# Design of a Minibinder against Cmr5: Successive Mutations at a Helix-Centred Interface

The surface that the binder covers is a patch of helix and adjoining loops on Cmr5, a protein subunit of the type III-B CRISPR complex; the chain used here may be one domain of it. The structures and the outcomes alike are computed, with binding judged from modelled complexes and the quality of their interfaces, and nothing here is measured.

Target sequence: MASNFAFLKSYHGMHKLHHLSHMAEKAYRNGQFATEALLISEISGRLIRKLVKQELPNLNHPFNSEDGLIMLQATQLLNDELIMLLTQLRAAGRHPKRIDAAFAYQVMVKLHYLLIWYVNHYLDGHEEPGHFKLHRH

Starting binder, 69 residues: MSIIIDKNNGKSSDELIDRAKFIADVVFDHRKKKLGPDGDFTVTVIFKDDFVELEMSLDGKIFKSVIID

On the target, the patch comprises helix residues D67, I70, M71, Q73, A74, T75 and D80, and loop residues L56, L59, H61, F63, N64, Q76 and L77. It is largely apolar, with acidic residues at D67 and D80. The binder meets it with helix 1 and strands 3 and 4. In the starting model, binder R19 forms a salt bridge with D67, F22, I23 and V26 cover the apolar residues around M71, and K64 pairs with D80. Each candidate below is built on the baseline, the best design so far, and replaces it only if predicted to bind better.

1. The first candidate carries K to N at position 33 and F to T at position 63. The pair leaves the design an equally good binder, as predicted, and the baseline stands. K33, on helix 1, only grazes target N58, and N33 loses even that. On strand 4, F63 lies against target Q76, whereas the smaller T63 hardly reaches it. K64 now also contacts Q76, which may offset the loss.

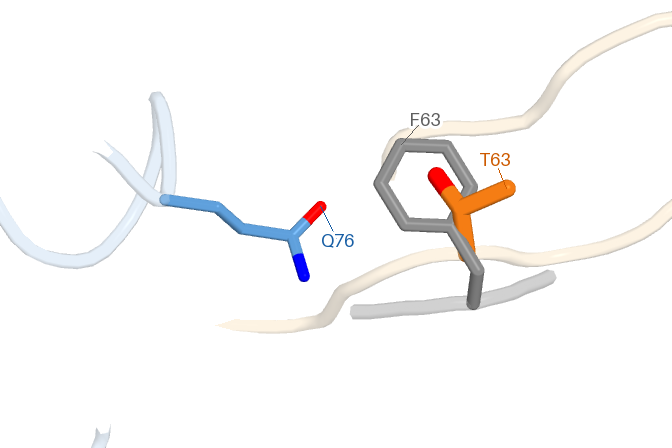
Close-up of F to T at position 63, with the old side chain in gray, the new one in orange and target residue Q76 in blue. Dashes in these pictures mark polar contacts in a single prediction; the text counts only contacts that most of the models share.

2. The second candidate combines M to L at position 56 with V to L at position 66. It is predicted to bind the target just as the baseline does, so neither mutation is carried forward. L56, on strand 3, keeps the contact with target A74, and L66, on strand 4, keeps those with Q73 and A74. Elsewhere I23 loses I70 and K64 loses its salt bridge with D80, while V26 gains L59. All four side chains exchanged are apolar, which probably explains the tolerance.

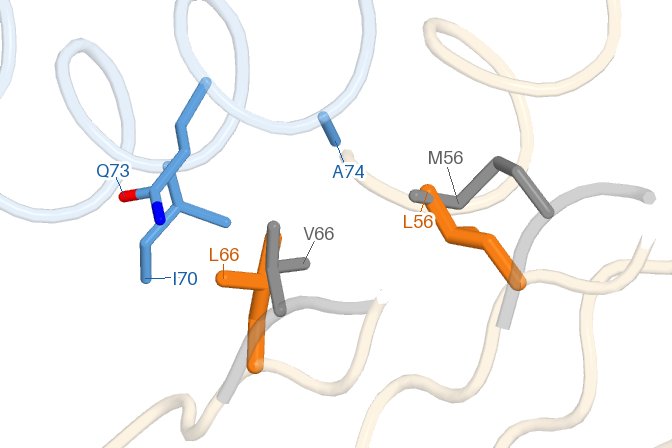
Close-up of M to L at position 56 and V to L at position 66, with target residues I70, Q73 and A74.

3. The next candidate pairs R to P at position 19 with F to L at position 22, both on helix 1. Carrying them, the binder is expected to attach far less firmly, and the baseline is kept. R19 had paired with target D67, and F22 had covered L59, H61 and M71. The model no longer settles on a reliable binding arrangement, so no new contacts can be read. Proline removes the positive charge and tends to disrupt helices, a likely contributor, though the pair does not isolate it.

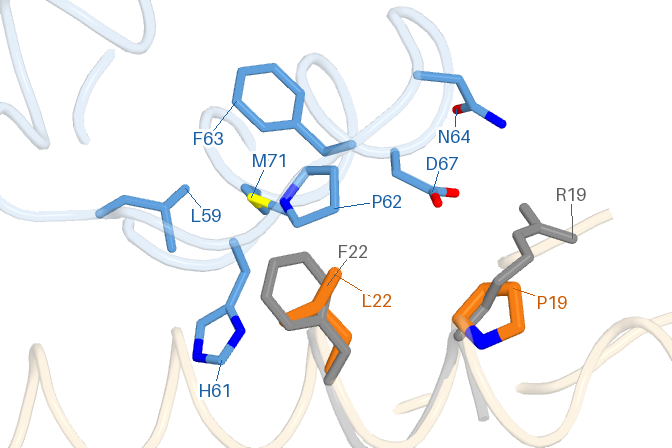
Close-up of R to P at position 19 and F to L at position 22, with target residues including L59, H61, D67 and M71.

4. This candidate has K to L at position 33 and V to H at position 66. The thing to know about the pair is that it is predicted to weaken the interaction with the target greatly; the baseline remains. L33 makes no lasting contact. V66 had rested on target Q73 and A74, but H66 only brushes I70. R19 loses its packing against D67, and K64 loses both Q73 and D80. Bulkier, more polar histidine probably suits this apolar contact poorly.

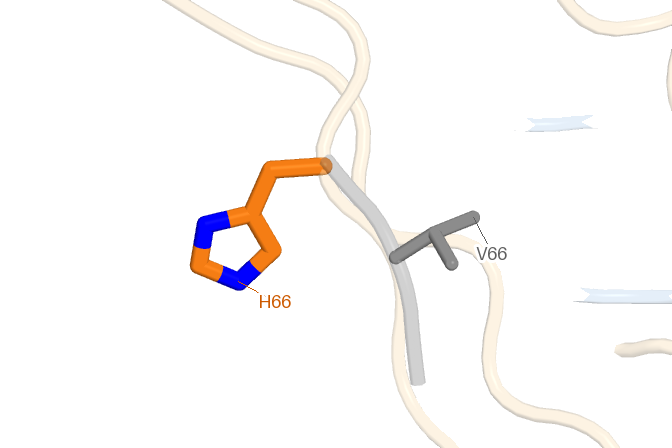
Close-up of V to H at position 66, with the old binder laid onto the new pose and no target residue close enough to be drawn.

5. Here the mutations are R to Q at position 19 and K to R at position 33. Together they leave a weaker binder by prediction, and the baseline is unchanged. Q19 still lies against target D67 and hydrogen-bonds to it, but the salt bridge is gone. R33 grazes N58 much as K33 did, and K64 gains Q76. The likeliest reason is that neutral glutamine cannot replace arginine's charge opposite an acid.

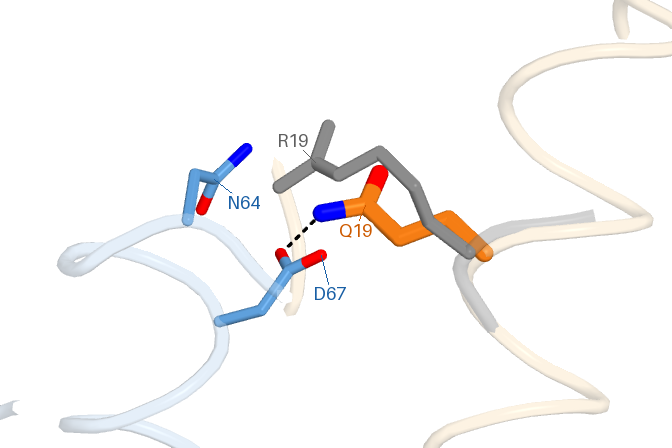
Close-up of R to Q at position 19, with target residues N64 and D67.

6. R to A at position 19 is joined by I to V at position 23, one helical turn along. This candidate is predicted to bind the target much more loosely, and it is set aside. In the baseline, R19 pairs with D67 while I23 packs against D67, I70 and M71. No trustworthy arrangement emerges for the variant, so its contacts cannot be compared. Alanine has neither the charge nor the reach of arginine, which may account for much of the loss.

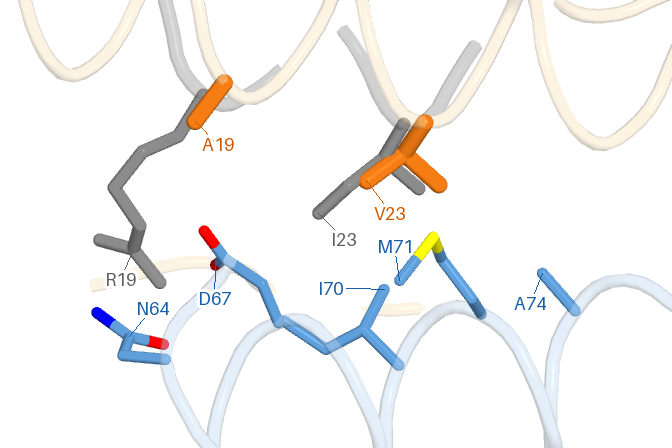
Close-up of R to A at position 19 and I to V at position 23, with target residues including D67, I70 and M71.

7. This candidate carries V to L at position 43 and I to V at position 68. With them, the binder is expected to attach more firmly, and it becomes the new baseline. Position 43, on strand 2, touches nothing on the target before or after. V68, on strand 4, keeps the contact with target I70 that I68 had made. R31 now hydrogen-bonds through its side chain to the backbone of A74. That bond may help, but the contacts do not show how either mutation brings it about.

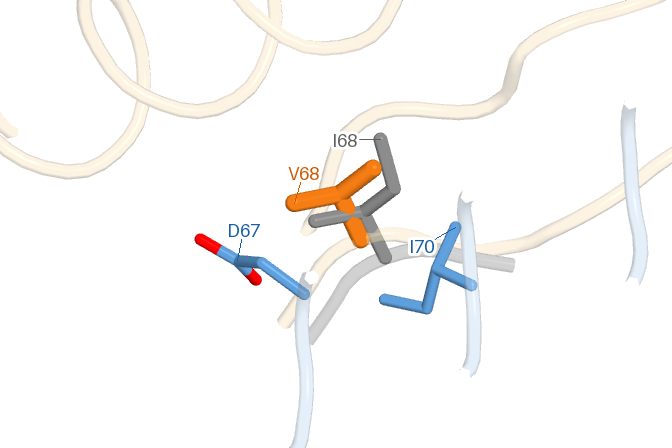
Close-up of I to V at position 68, with target residues D67 and I70.

8. Built on the new baseline, this candidate has R to L at position 19 and F to D at position 22. The thing to know about the pair is that it is predicted to weaken the interaction severely, so it is not kept. R19 had bridged to target D67, and F22 had covered L59, H61 and M71. The variant yields no dependable arrangement. One mutation removes a charge that matches D67, and the other puts a charge among apolar neighbours; both plausibly hurt.

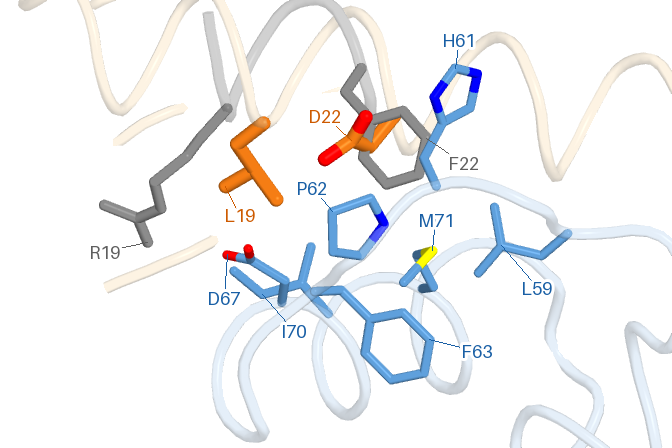
Close-up of R to L at position 19 and F to D at position 22, with target residues including L59, H61, D67 and M71.

9. R to Y at position 19 is combined with V to M at position 66. The change leaves a far weaker binder, according to the prediction, and the baseline holds. R19 had its salt bridge with D67, and V66 had packed on target I70, Q73 and A74. The variant's placement is too uncertain to show what replaces them. Tyrosine is uncharged, so the lost pairing is a reasonable suspect, but methionine's share remains unknown.

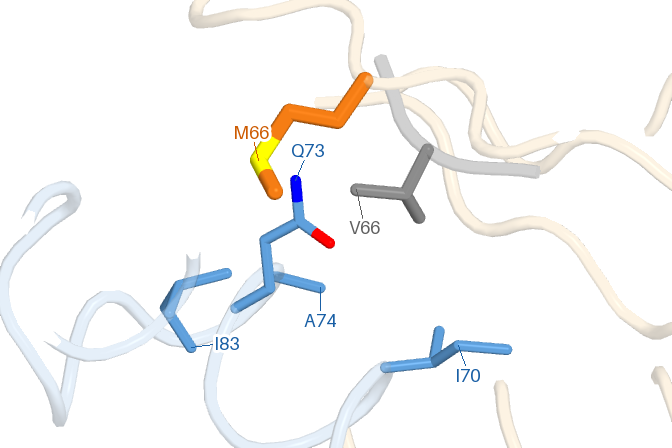
Close-up of V to M at position 66, with the variant laid onto the earlier design's pose and target residues I70, Q73, A74 and I83.

10. The mutations here are R to I at position 19 and I to N at position 67. This candidate is predicted to bind the target far more loosely and is dropped. R19 again gives up its salt bridge with D67, while I67, on strand 4, had only skimmed target I70. No reliable arrangement is found. Because I67 contributed so little contact, the loss of charge at position 19 is the likelier cause.

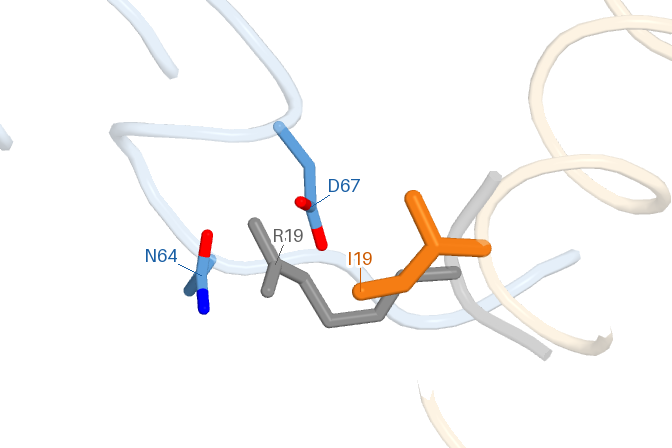
Close-up of R to I at position 19, with target residues N64 and D67.

11. This candidate carries R to Y at position 31 and G to S at position 39. So equipped, the binder is expected to attach more firmly, and it becomes the baseline. Y31, on helix 1, retains all that R31 did: a side-chain hydrogen bond to the backbone of target A74, another to Q76, and packing on T75. S39, in a loop, touches nothing. V26 gains L59, and H30 gains a hydrogen bond to the backbone of T75. Tyrosine can both pack and hydrogen-bond, which probably suits this mixed site.

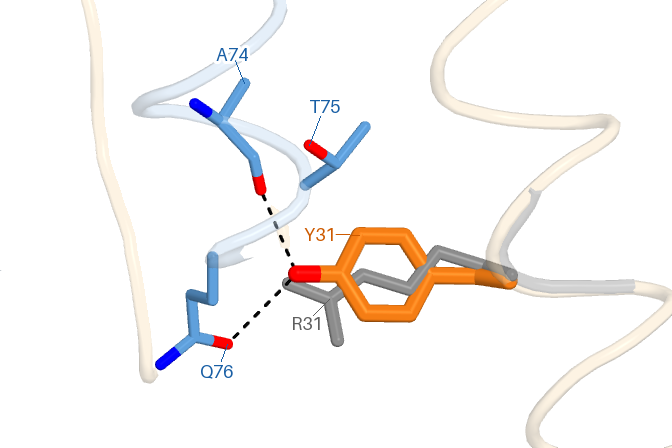
Close-up of R to Y at position 31, with target residues A74, T75 and Q76.

12. R to K at position 19 comes with V to S at position 27. The thing to know about this pair is that it is predicted to weaken the interaction, and the baseline stays. K19 preserves both the packing and the salt bridge with D67. S27, however, only skims target A74 and T75, where V27 had packed on A74. V26 loses L59 and V68 loses I70, despite new contacts from F22 to F63 and from Y31 to the backbone of T75. Small, polar serine is the likelier culprit, though lysine is not cleared.

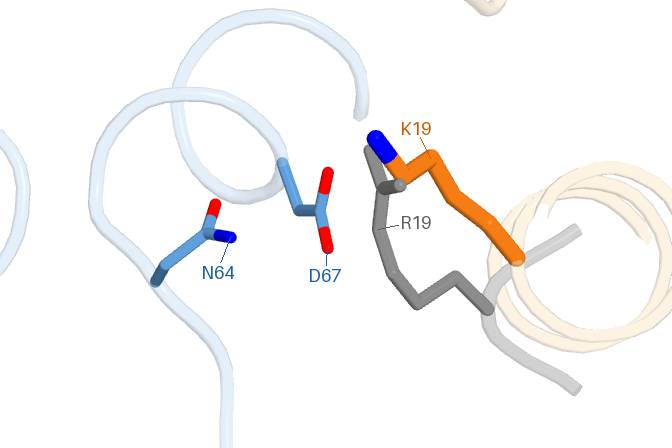
Close-up of R to K at position 19, with target residues N64 and D67.

13. Now I to Y at position 23 is paired with M to L at position 56. The result is a far weaker binder in the prediction, and neither mutation is retained. Y23 still meets D67 and M71, and adds F63 and a hydrogen bond to D67, but loses I70. L56 only grazes A74, F22 loses M71, and K64 loses Q73. Tyrosine's bulk may disturb its neighbours, since M to L at position 56 was tolerated in an earlier pairing.

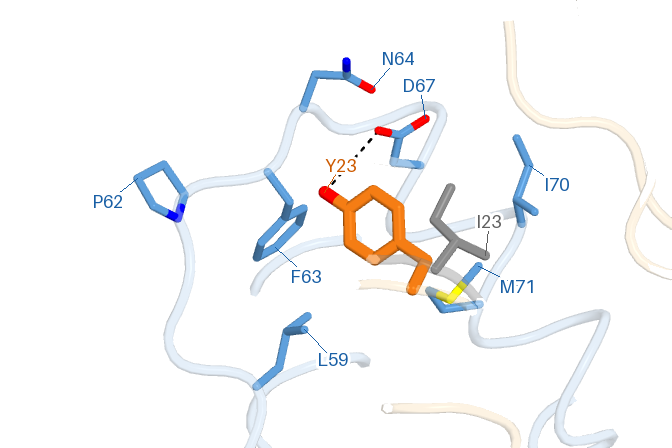
Close-up of I to Y at position 23, with target residues including F63, D67, I70 and M71.

14. This candidate has F to L at position 22 and D to N at position 69. It is predicted to bind the target just like the baseline, which therefore stays. L22 keeps target H61 but gives up L59 and M71. Position 69, in a loop, has no lasting contact with either residue. Leucine remains apolar, which may be enough here.

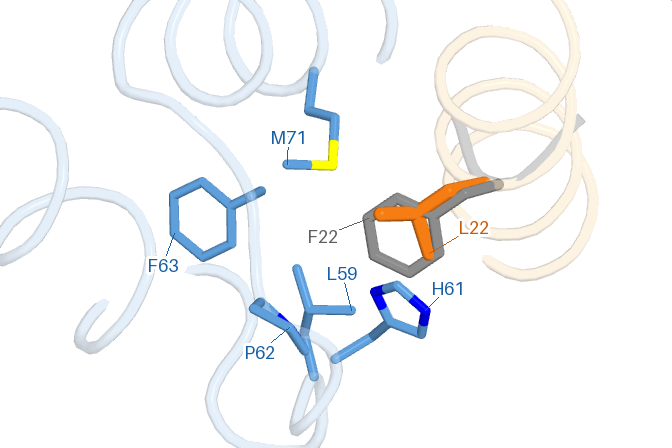
Close-up of F to L at position 22, with target residues including L59, H61 and M71.

15. V to I at position 27 is combined with V to A at position 52. The binder is expected to attach with equal firmness, and the baseline is not replaced. I27 packs on target A74 as V27 did, and position 52, on strand 3, touches nothing in either form. R19 loses its packing on D67, and F63 its contact with Q76. Isoleucine is only slightly larger than valine, consistent with the small effect.

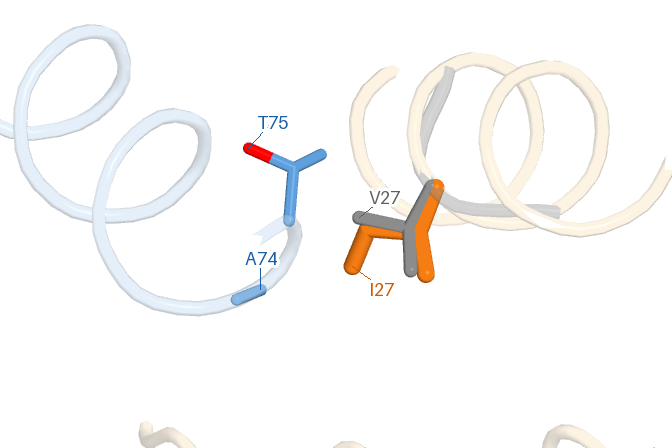
Close-up of V to I at position 27, with target residues A74 and T75.

16. The last candidate carries V to F at position 27 and Y to S at position 31. The thing to know about the pair is that it is predicted to weaken the interaction greatly, so the baseline stands. F27 packs on A74 and also T75, but S31 makes no lasting contact, forfeiting Y31's hydrogen bonds and its packing on T75. V26 loses L56, M56 loses A74, and F63 loses Q76. Serine is probably too small to do tyrosine's work, though phenylalanine may share the blame.

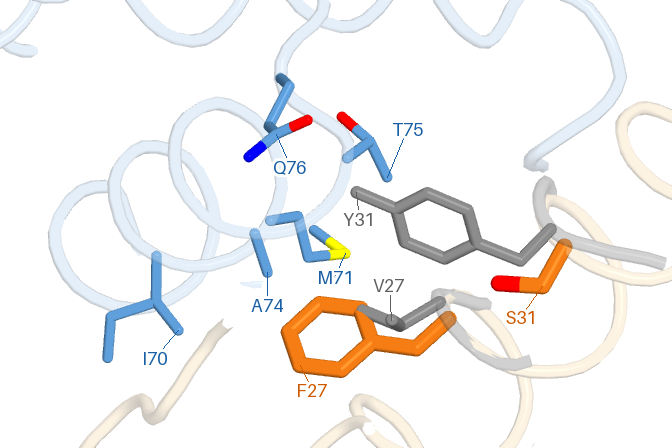
Close-up of V to F at position 27 and Y to S at position 31, with target residues including A74, T75 and Q76.

The best design is therefore the eleventh candidate, which carries V43L, I68V, R31Y and G39S and is predicted to bind far better than the starting binder.

Final binder: MSIIIDKNNGKSSDELIDRAKFIADVVFDHYKKKLGPDSDFTLTVIFKDDFVELEMSLDGKIFKSVIVD

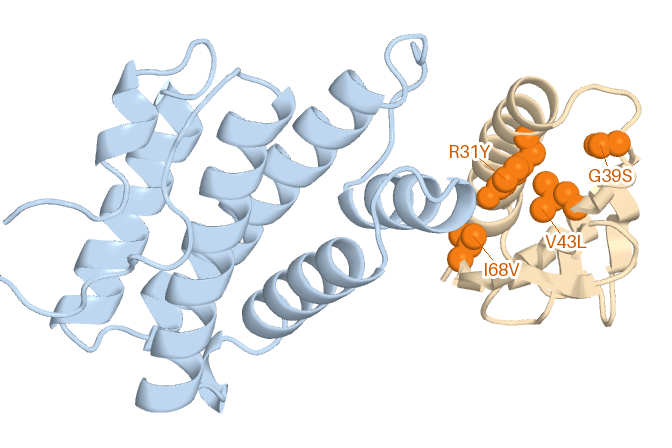
The whole final complex, with the target in pale blue, the binder in pale orange and the side chains that differ from the start as orange spheres.

What this target wants from a binder, as far as the predictions show, is a positive charge facing D67, apolar side chains around it, and a hydrogen-bonding aromatic near A74 to Q76. They favour arginine at position 19: every replacement tried there comes in a weaker pair, and even lysine, which keeps the salt bridge, is not shown to be safe. At position 22 they favour an apolar residue, with leucine acceptable in one pairing, and they advise against a charge. Isoleucine is the safest choice at position 23, though its two replacements were never tested alone.

Position 27 appears to want a modest apolar side chain, valine or isoleucine, rather than serine or perhaps phenylalanine. Tyrosine is favoured at position 31, and serine looks poor. On strand 4, valine or leucine suits position 66, while histidine and perhaps methionine are best avoided; valine serves well at position 68. Position 63 tolerates threonine. K64, facing D80, was never mutated, so its importance remains an inference from its contacts.